The site on this SnoaL-like domain-containing protein from Eubacteriales posed a mixed chemical problem. Largely aliphatic helices lay beside aromatic residues, with charged groups among them, so a binder had to cover nonpolar surface without stranding a charge. The binder was a 122-residue nanobody, numbered sequentially rather than by an antibody scheme. Nothing was measured in the laboratory; every structure and outcome came from a computer prediction of the interface.

Target sequence: MWIGKNVKPESFAKAFFDAVAAQDAAALIGFFTPDASVRWHCTNECFTAAQYVLANCEYPGDWASEVEHVHSLEEQDLIITVARVWLRQEGRSFHVTSFFHMEGAQITSLDEYWGDDGDAPKWRQDMNIGAPIK

Starting nanobody sequence: QVQLVESGGGLVQAGGSLRLSCAASGLTFSDYAMGWFRQAPGKEREFVAAILRSGFTLYADSVKGRFTISRDNSKNTQYLQMNSLKPEDTAVYYCAAMVLGPPPSLPGEVYWGQGTQVTVSS

Co-folded model of the target and the binder:
Amino acid sequence: MWIGKNVKPESFAKAFFDAVAAQDAAALIGFFTPDASVRWHCTNECFTAAQYVLANCEYPGDWASEVEHVHSLEEQDLIITVARVWLRQEGRSFHVTSFFHMEGAQITSLDEYWGDDGDAPKWRQDMNIGAPIK
Amino acid sequence: QVQLVESGGGLVQAGGSLRLSCAASGLTFSDYAMGWFRQAPGKEREFVAAILRSGFTLYADSVKGRFTISRDNSKNTQYLQMNSLKPEDTAVYYCAAMVLGPPPSLPGEVYWGQGTQVTVSS
């Protein structure tokens, strides 16, 4: 039996977003305490863990993820991540910033800020400002 | 054409049981998450239970341990077994077939049944 020490933030983030990309409902629900909540702030939505898994796991396709940044504020039981999540074949791509409020290895609340990846607006392209990151 | 038809609603005493059924036509059941939602008079619709394409089940906290969702893919039918019913469970219950996804900007698709009334008397 594992008796919890501090979770390694990078390993936690990878496991979480791997489960997101795999649409692995059993793994995802297992990350949360029973009374956890998830907030999607850009659409003003608050979910229970069950509702989050329902909303998050049933869009068909070949999903992938990459965790780009992980930060930990251990004294506040807080893990902050930036991840890219995308459909391999359809070109739909997203970045999400996630604030994981932790109790041991489990999430008590999750605040997320999702953004669609896409081209810069044409008016900025025409001005030739904002060089590509990649 | 997708059609979802609920049955099994009715009047029942508190502490009793009901089994709701939802038969689907115009869709292949294994391609969808299936679920139940309910709406009481003067309240907003709320999630009750879902069974995912994988067979994994999800429940609202208010019904967990009392309700059981299941499906029979050979009959293109899903079921909601409702035990230990309470007056607070009184609502119209709607069957749903869902394609839902990760972030909010992706289009979802939900097909709804017409609903079946469940009334739990005290």

Each trial made substitutions in the running best, initially the starting nanobody, and was compared with it.

Trial 1 combined L52S in CDR2 with P104V in CDR3, and computed binding went down sharply. Binder L52 had rested against target E58, and binder P104 against target W40, T43 and W114. The variant could not be placed reliably. Lost nonpolar cover or a looser loop could have been responsible.

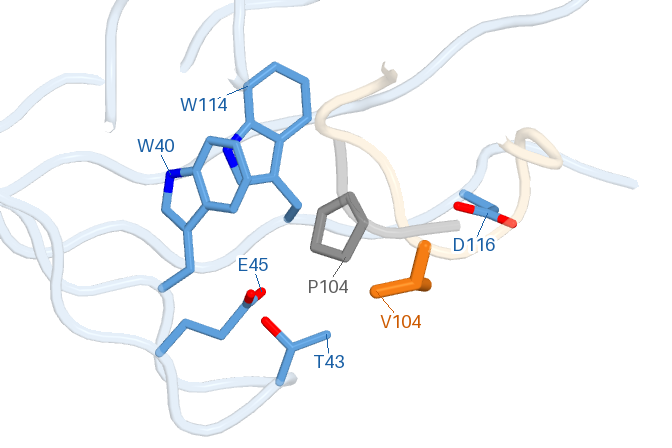
P104V near target W40, T43 and W114, with the old side chain gray, the new one orange and target residues blue. Dashes in these pictures mark polar contacts in a single prediction; the text counts only contacts that most of the models share.

Trial 2, L58W in CDR2, was predicted to be severely damaging. The leucine had fitted against target A50, V53 and L54. No dependable binding arrangement emerged, suggesting that this helical patch lacked room for an indole.

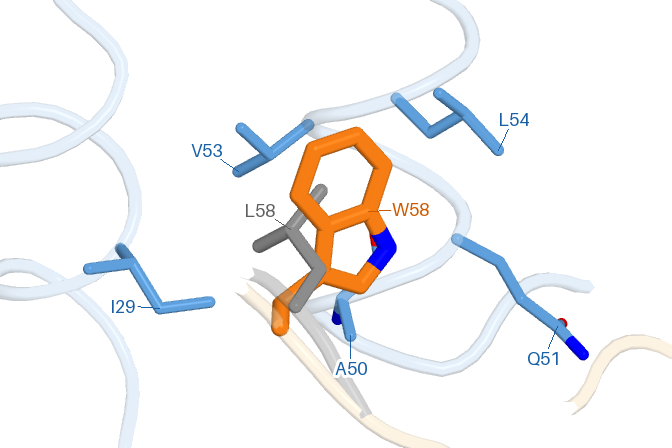
L58W, laid onto the earlier design's pose, near target A50, V53 and L54.

In trial 3, L52A with P104A was predicted to bind far more weakly, and its position was uncertain. Alanine offered less surface to target E58 and to the tryptophans, respectively. Because the same positions had changed together in trial 1, their contributions remained inseparable.

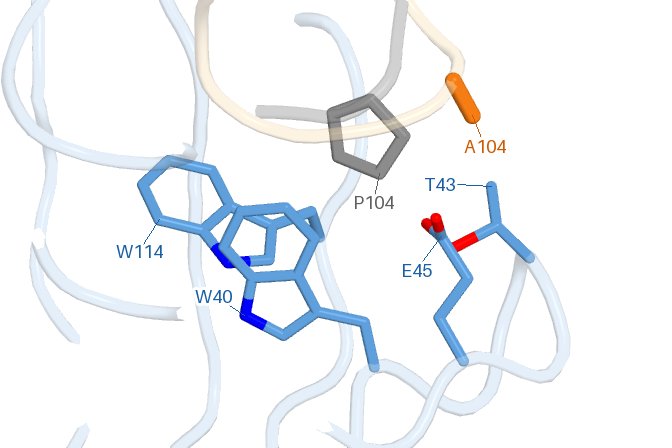
P104A near target W40, T43 and W114.

Trial 4 paired S54D in CDR2 with V99E in CDR3 and was predicted to improve binding. Binder residue 54 made no lasting contact in either form, while E99 lay against target P60 as valine had. Binder P102 exchanged target Y59 for W114. These contacts did not clearly explain the gain. The variant became the running best.

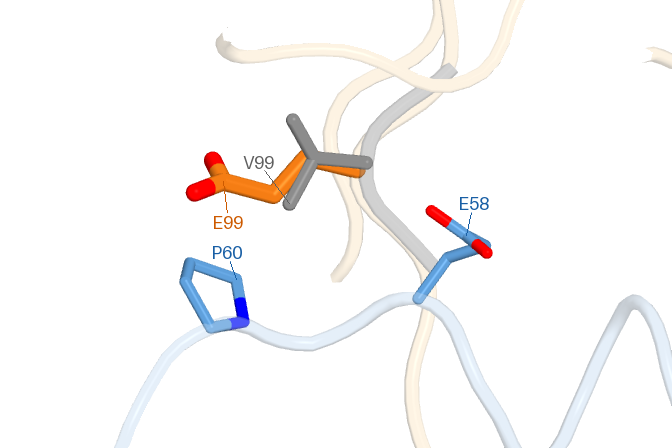
V99E near target E58 and P60.

Trial 5, A33N in CDR1 with E99W, was expected to hurt considerably. Binder A33 had touched target E58, and binder E99 target P60. Both replacements added bulk beside the same target loop, so crowding was plausible, though the model gave no reliable complex to inspect.

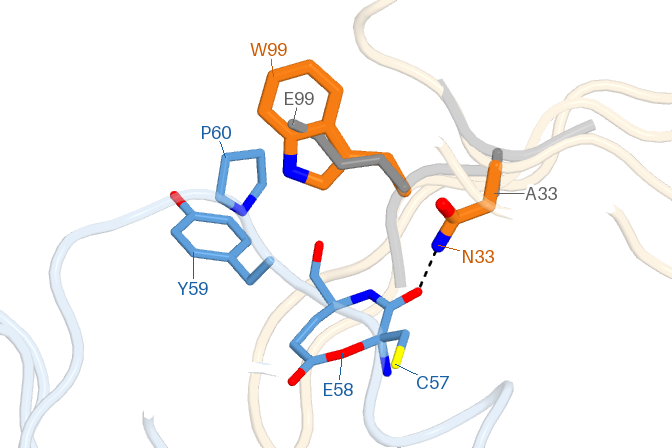
E99W and A33N near target E58, Y59 and P60.

With L52I and G101D in trial 6, computed binding fell steeply and the placement became unreliable. Isoleucine moved a branch closer to the backbone at the position facing target E58. Binder G101 had formed a main-chain hydrogen bond with target A55, and aspartate may have brought an unpaired charge into that close approach.

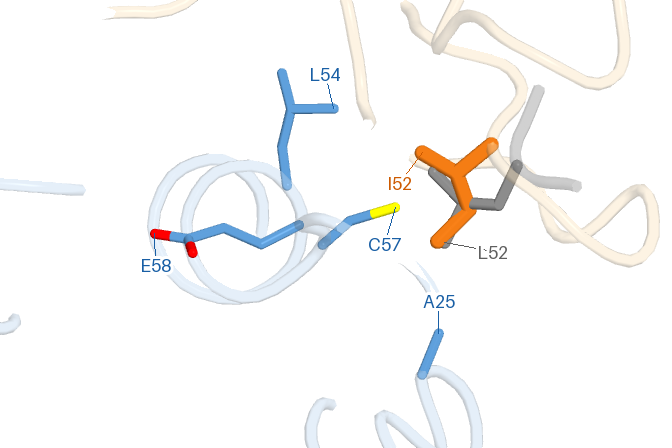
L52I near target L54, C57 and E58.

Trial 7 introduced F56M in CDR2 and G101F, which together were predicted to impair binding greatly. Binder F56 had covered target A25, A26 and I29, a patch that a flexible methionine might fill less well. Residue 101 simultaneously gained a ring beside target A55. Without a trustworthy complex, the cause stayed open.

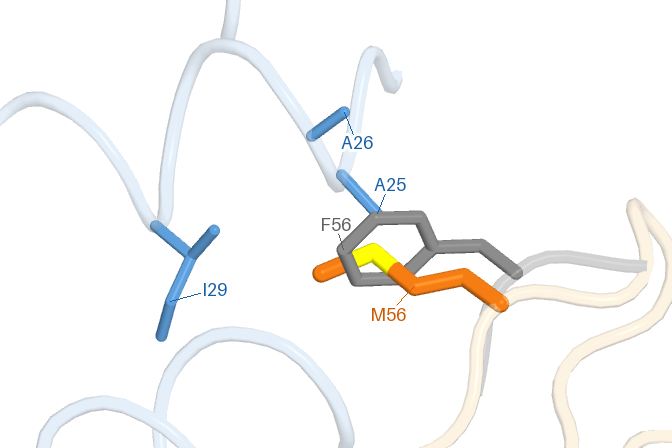
F56M near target A25, A26 and I29.

In trial 8, R53Y in CDR2 with P102A was predicted to be highly damaging. Binder R53 had lain against target E58 and P60 and formed a salt bridge with E58, which neutral tyrosine could not reproduce. Binder P102 had contacted target N56 and W114. Either loss might explain why no convincing arrangement was found.

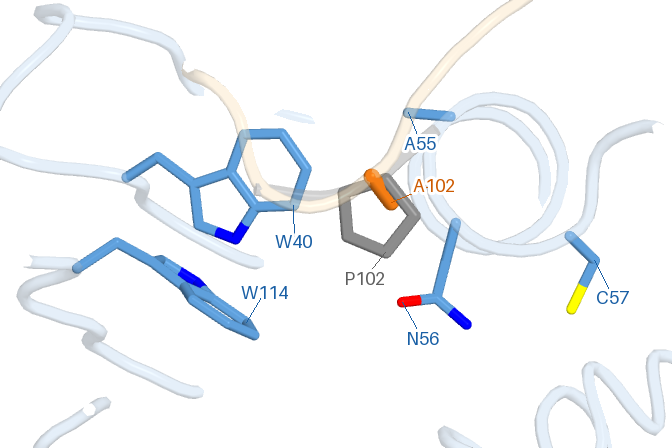
P102A near target W40, N56 and W114.

Trial 9 changed only P107R in CDR3, and computed binding dropped markedly, leaving the complex ill defined. The proline had merely grazed target Y59 and R92. Repulsion from R92 or loss of proline's backbone constraint seemed likelier causes than lost packing.

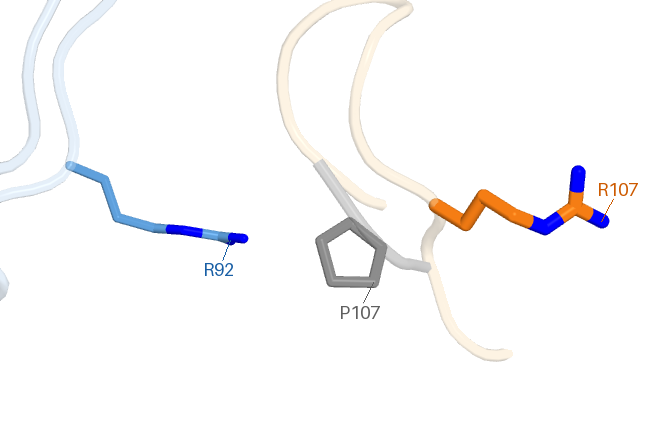
P107R near target R92.

Trial 10, S105V with L106I in CDR3, was predicted to bind much more weakly and could not be positioned with confidence. Valine lacked the hydroxyl with which binder S105 could hydrogen-bond to target D116. Isoleucine reshaped the side chain that had met target Y59 and W63. Neither effect was isolated.

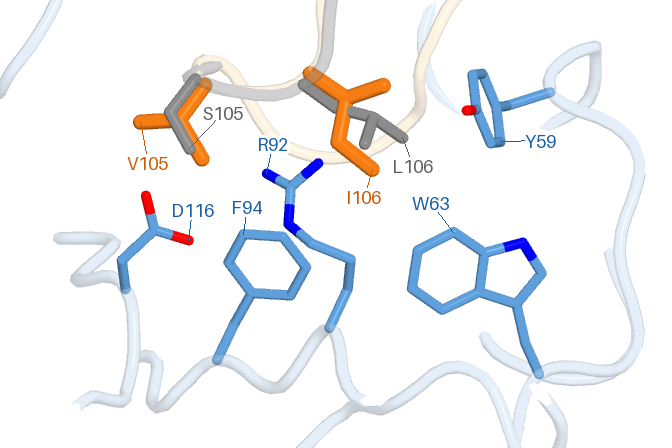
L106I and S105V near target Y59, W63 and D116.

In trial 11, P102E alone was expected to hurt badly. The proline had nestled against target N56 and W114. Glutamate probably both relaxed the loop and put a charge into aromatic surroundings, although no reliable structure supported either explanation.

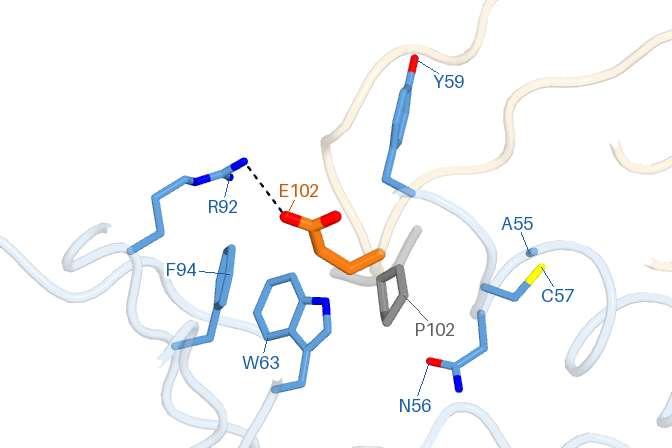
P102E near target N56, Y59, W63 and F94.

Trial 12 combined E99R with P103A in CDR3 and was predicted to be advantageous. Binder R99 kept the contact with target P60, and A103 still met target F94 and W114, while binder P102 lost W114. Arginine may have complemented nearby target E58, but no salt bridge appeared, and glutamate had also featured in a gain here. The contacts left the improvement unexplained. Both substitutions entered the running best.

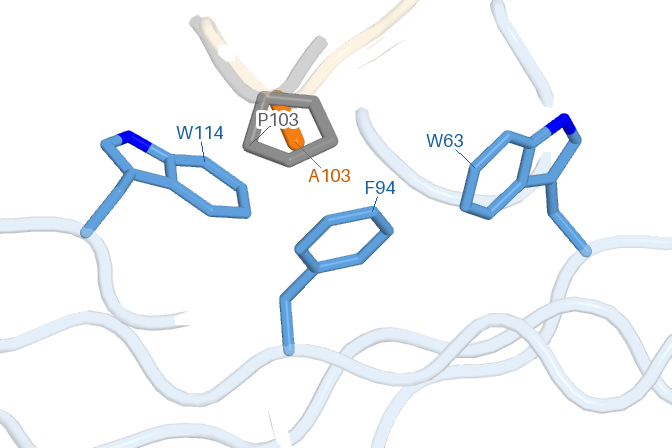
P103A near target W63, F94 and W114.

Trial 13, G101Y with L106V, was predicted to impair binding. Binder Y101 retained the main-chain bond to target A55 and added packing against Y59, W63, F94 and W114. Binder V106 kept target Y59 and F94 but traded W63 for R92. Binder P102 shifted from target W63 to W40 and W114, while binder A103 lost W114 and P104 lost W40. The new ring may have displaced existing packing more than it supplemented it.

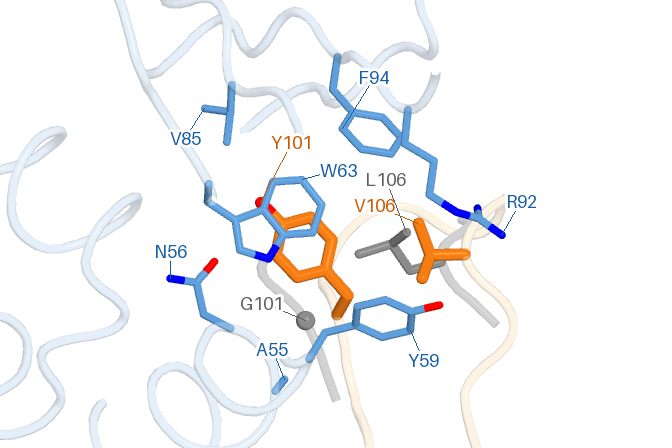
G101Y and L106V near target A55, Y59, W63 and F94.

With L100R in CDR3, trial 14, computed binding went down substantially. Binder L100 had packed against target L54 and A55, with main-chain hydrogen bonds to C57 and Y59. Arginine retained A55 and Y59 but lost L54 and the C57 bond, suggesting that a long, charged side chain suited this nonpolar spot poorly.

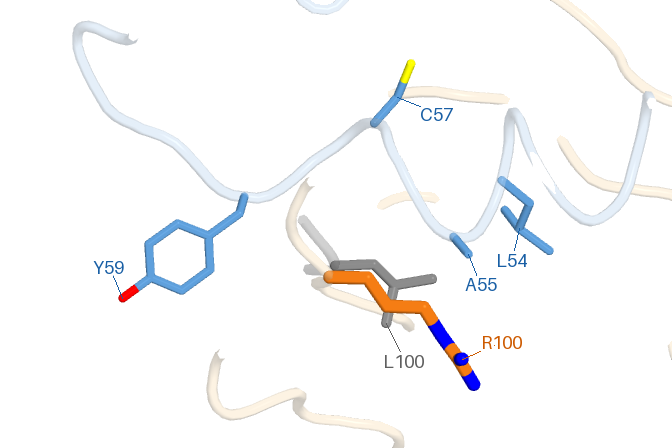
L100R near target L54, A55, C57 and Y59.

Trial 15, L100I, was predicted to bind more tightly. Isoleucine preserved packing against target L54 and A55, and its main chain bonded to E58 and Y59 instead of C57 and Y59. Binder P102 moved from target W63 to W40 and W114, binder P104 lost W40, and binder P107 settled against Y59. Branching near the backbone may have seated the loop better while keeping the nonpolar contact that arginine had lost. This became the running best.

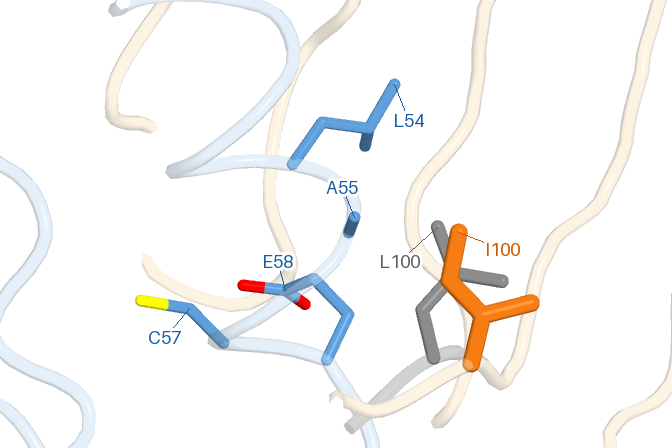
L100I near target L54, A55, C57 and E58.

Trial 16 paired L58V with P102S and was predicted to be strongly damaging, with no dependable placement. Valine shortened the reach toward target A50, V53 and L54, and serine removed the ring that had met target W40, N56 and W114. The proline loss echoed trials 8 and 11, but L58V could also have contributed.

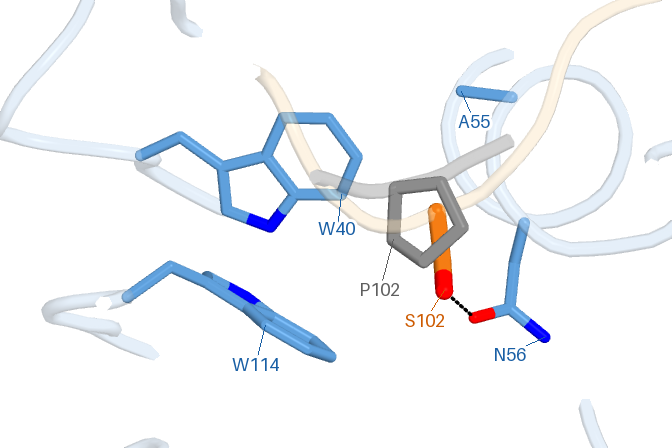
P102S near target W40, N56 and W114.

The best design overall came from trial 15 and carried S54D, V99R, L100I and P103A. Its interface was modelled confidently, and it was predicted to bind far more tightly than the starting nanobody.

Final nanobody sequence: QVQLVESGGGLVQAGGSLRLSCAASGLTFSDYAMGWFRQAPGKEREFVAAILRDGFTLYADSVKGRFTISRDNSKNTQYLQMNSLKPEDTAVYYCAAMRIGPAPSLPGEVYWGQGTQVTVSS

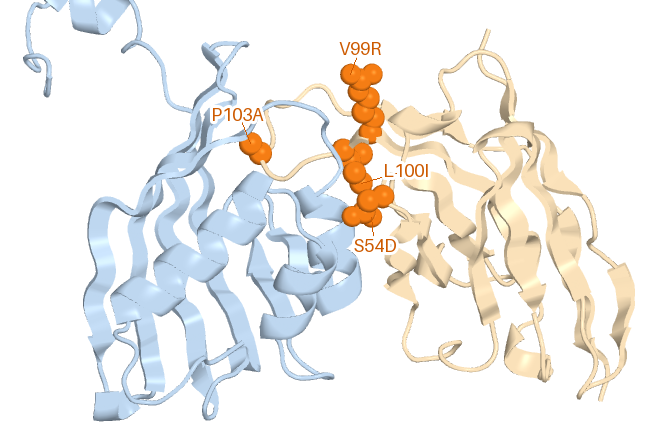
The final complex, with the target pale blue, the binder pale orange and side chains differing from the start as orange spheres.

The predictions favored close-fitting nonpolar side chains on the target's helices. Binder F47, A50, L58, M98 and I100 converged on target L54, and binder F56 covered target A25, A26 and I29. Single substitutions supported isoleucine over leucine at binder position 100, both over arginine, and leucine over tryptophan at 58.

The favored design also satisfied polar groups. Binder R53 formed a salt bridge with target E58, which binder A33 and L52 also touched, and hydrogen-bonded to Q23. Binder S105 bonded to target D116, and the main chain of binder residues 100 and 101 bonded to target A55, E58 and Y59. These side chains, like F56, were altered only in pairs or not at all, so their individual importance remained inferred.

Against the target's aromatic residues, the predictions favored a compact CDR3 with G101, L106 and prolines at 102, 104 and 107, while 103 accepted alanine and 99 accepted either charge. They argued against glutamate at 102, arginine at 107, and adding bulk merely to make more contacts.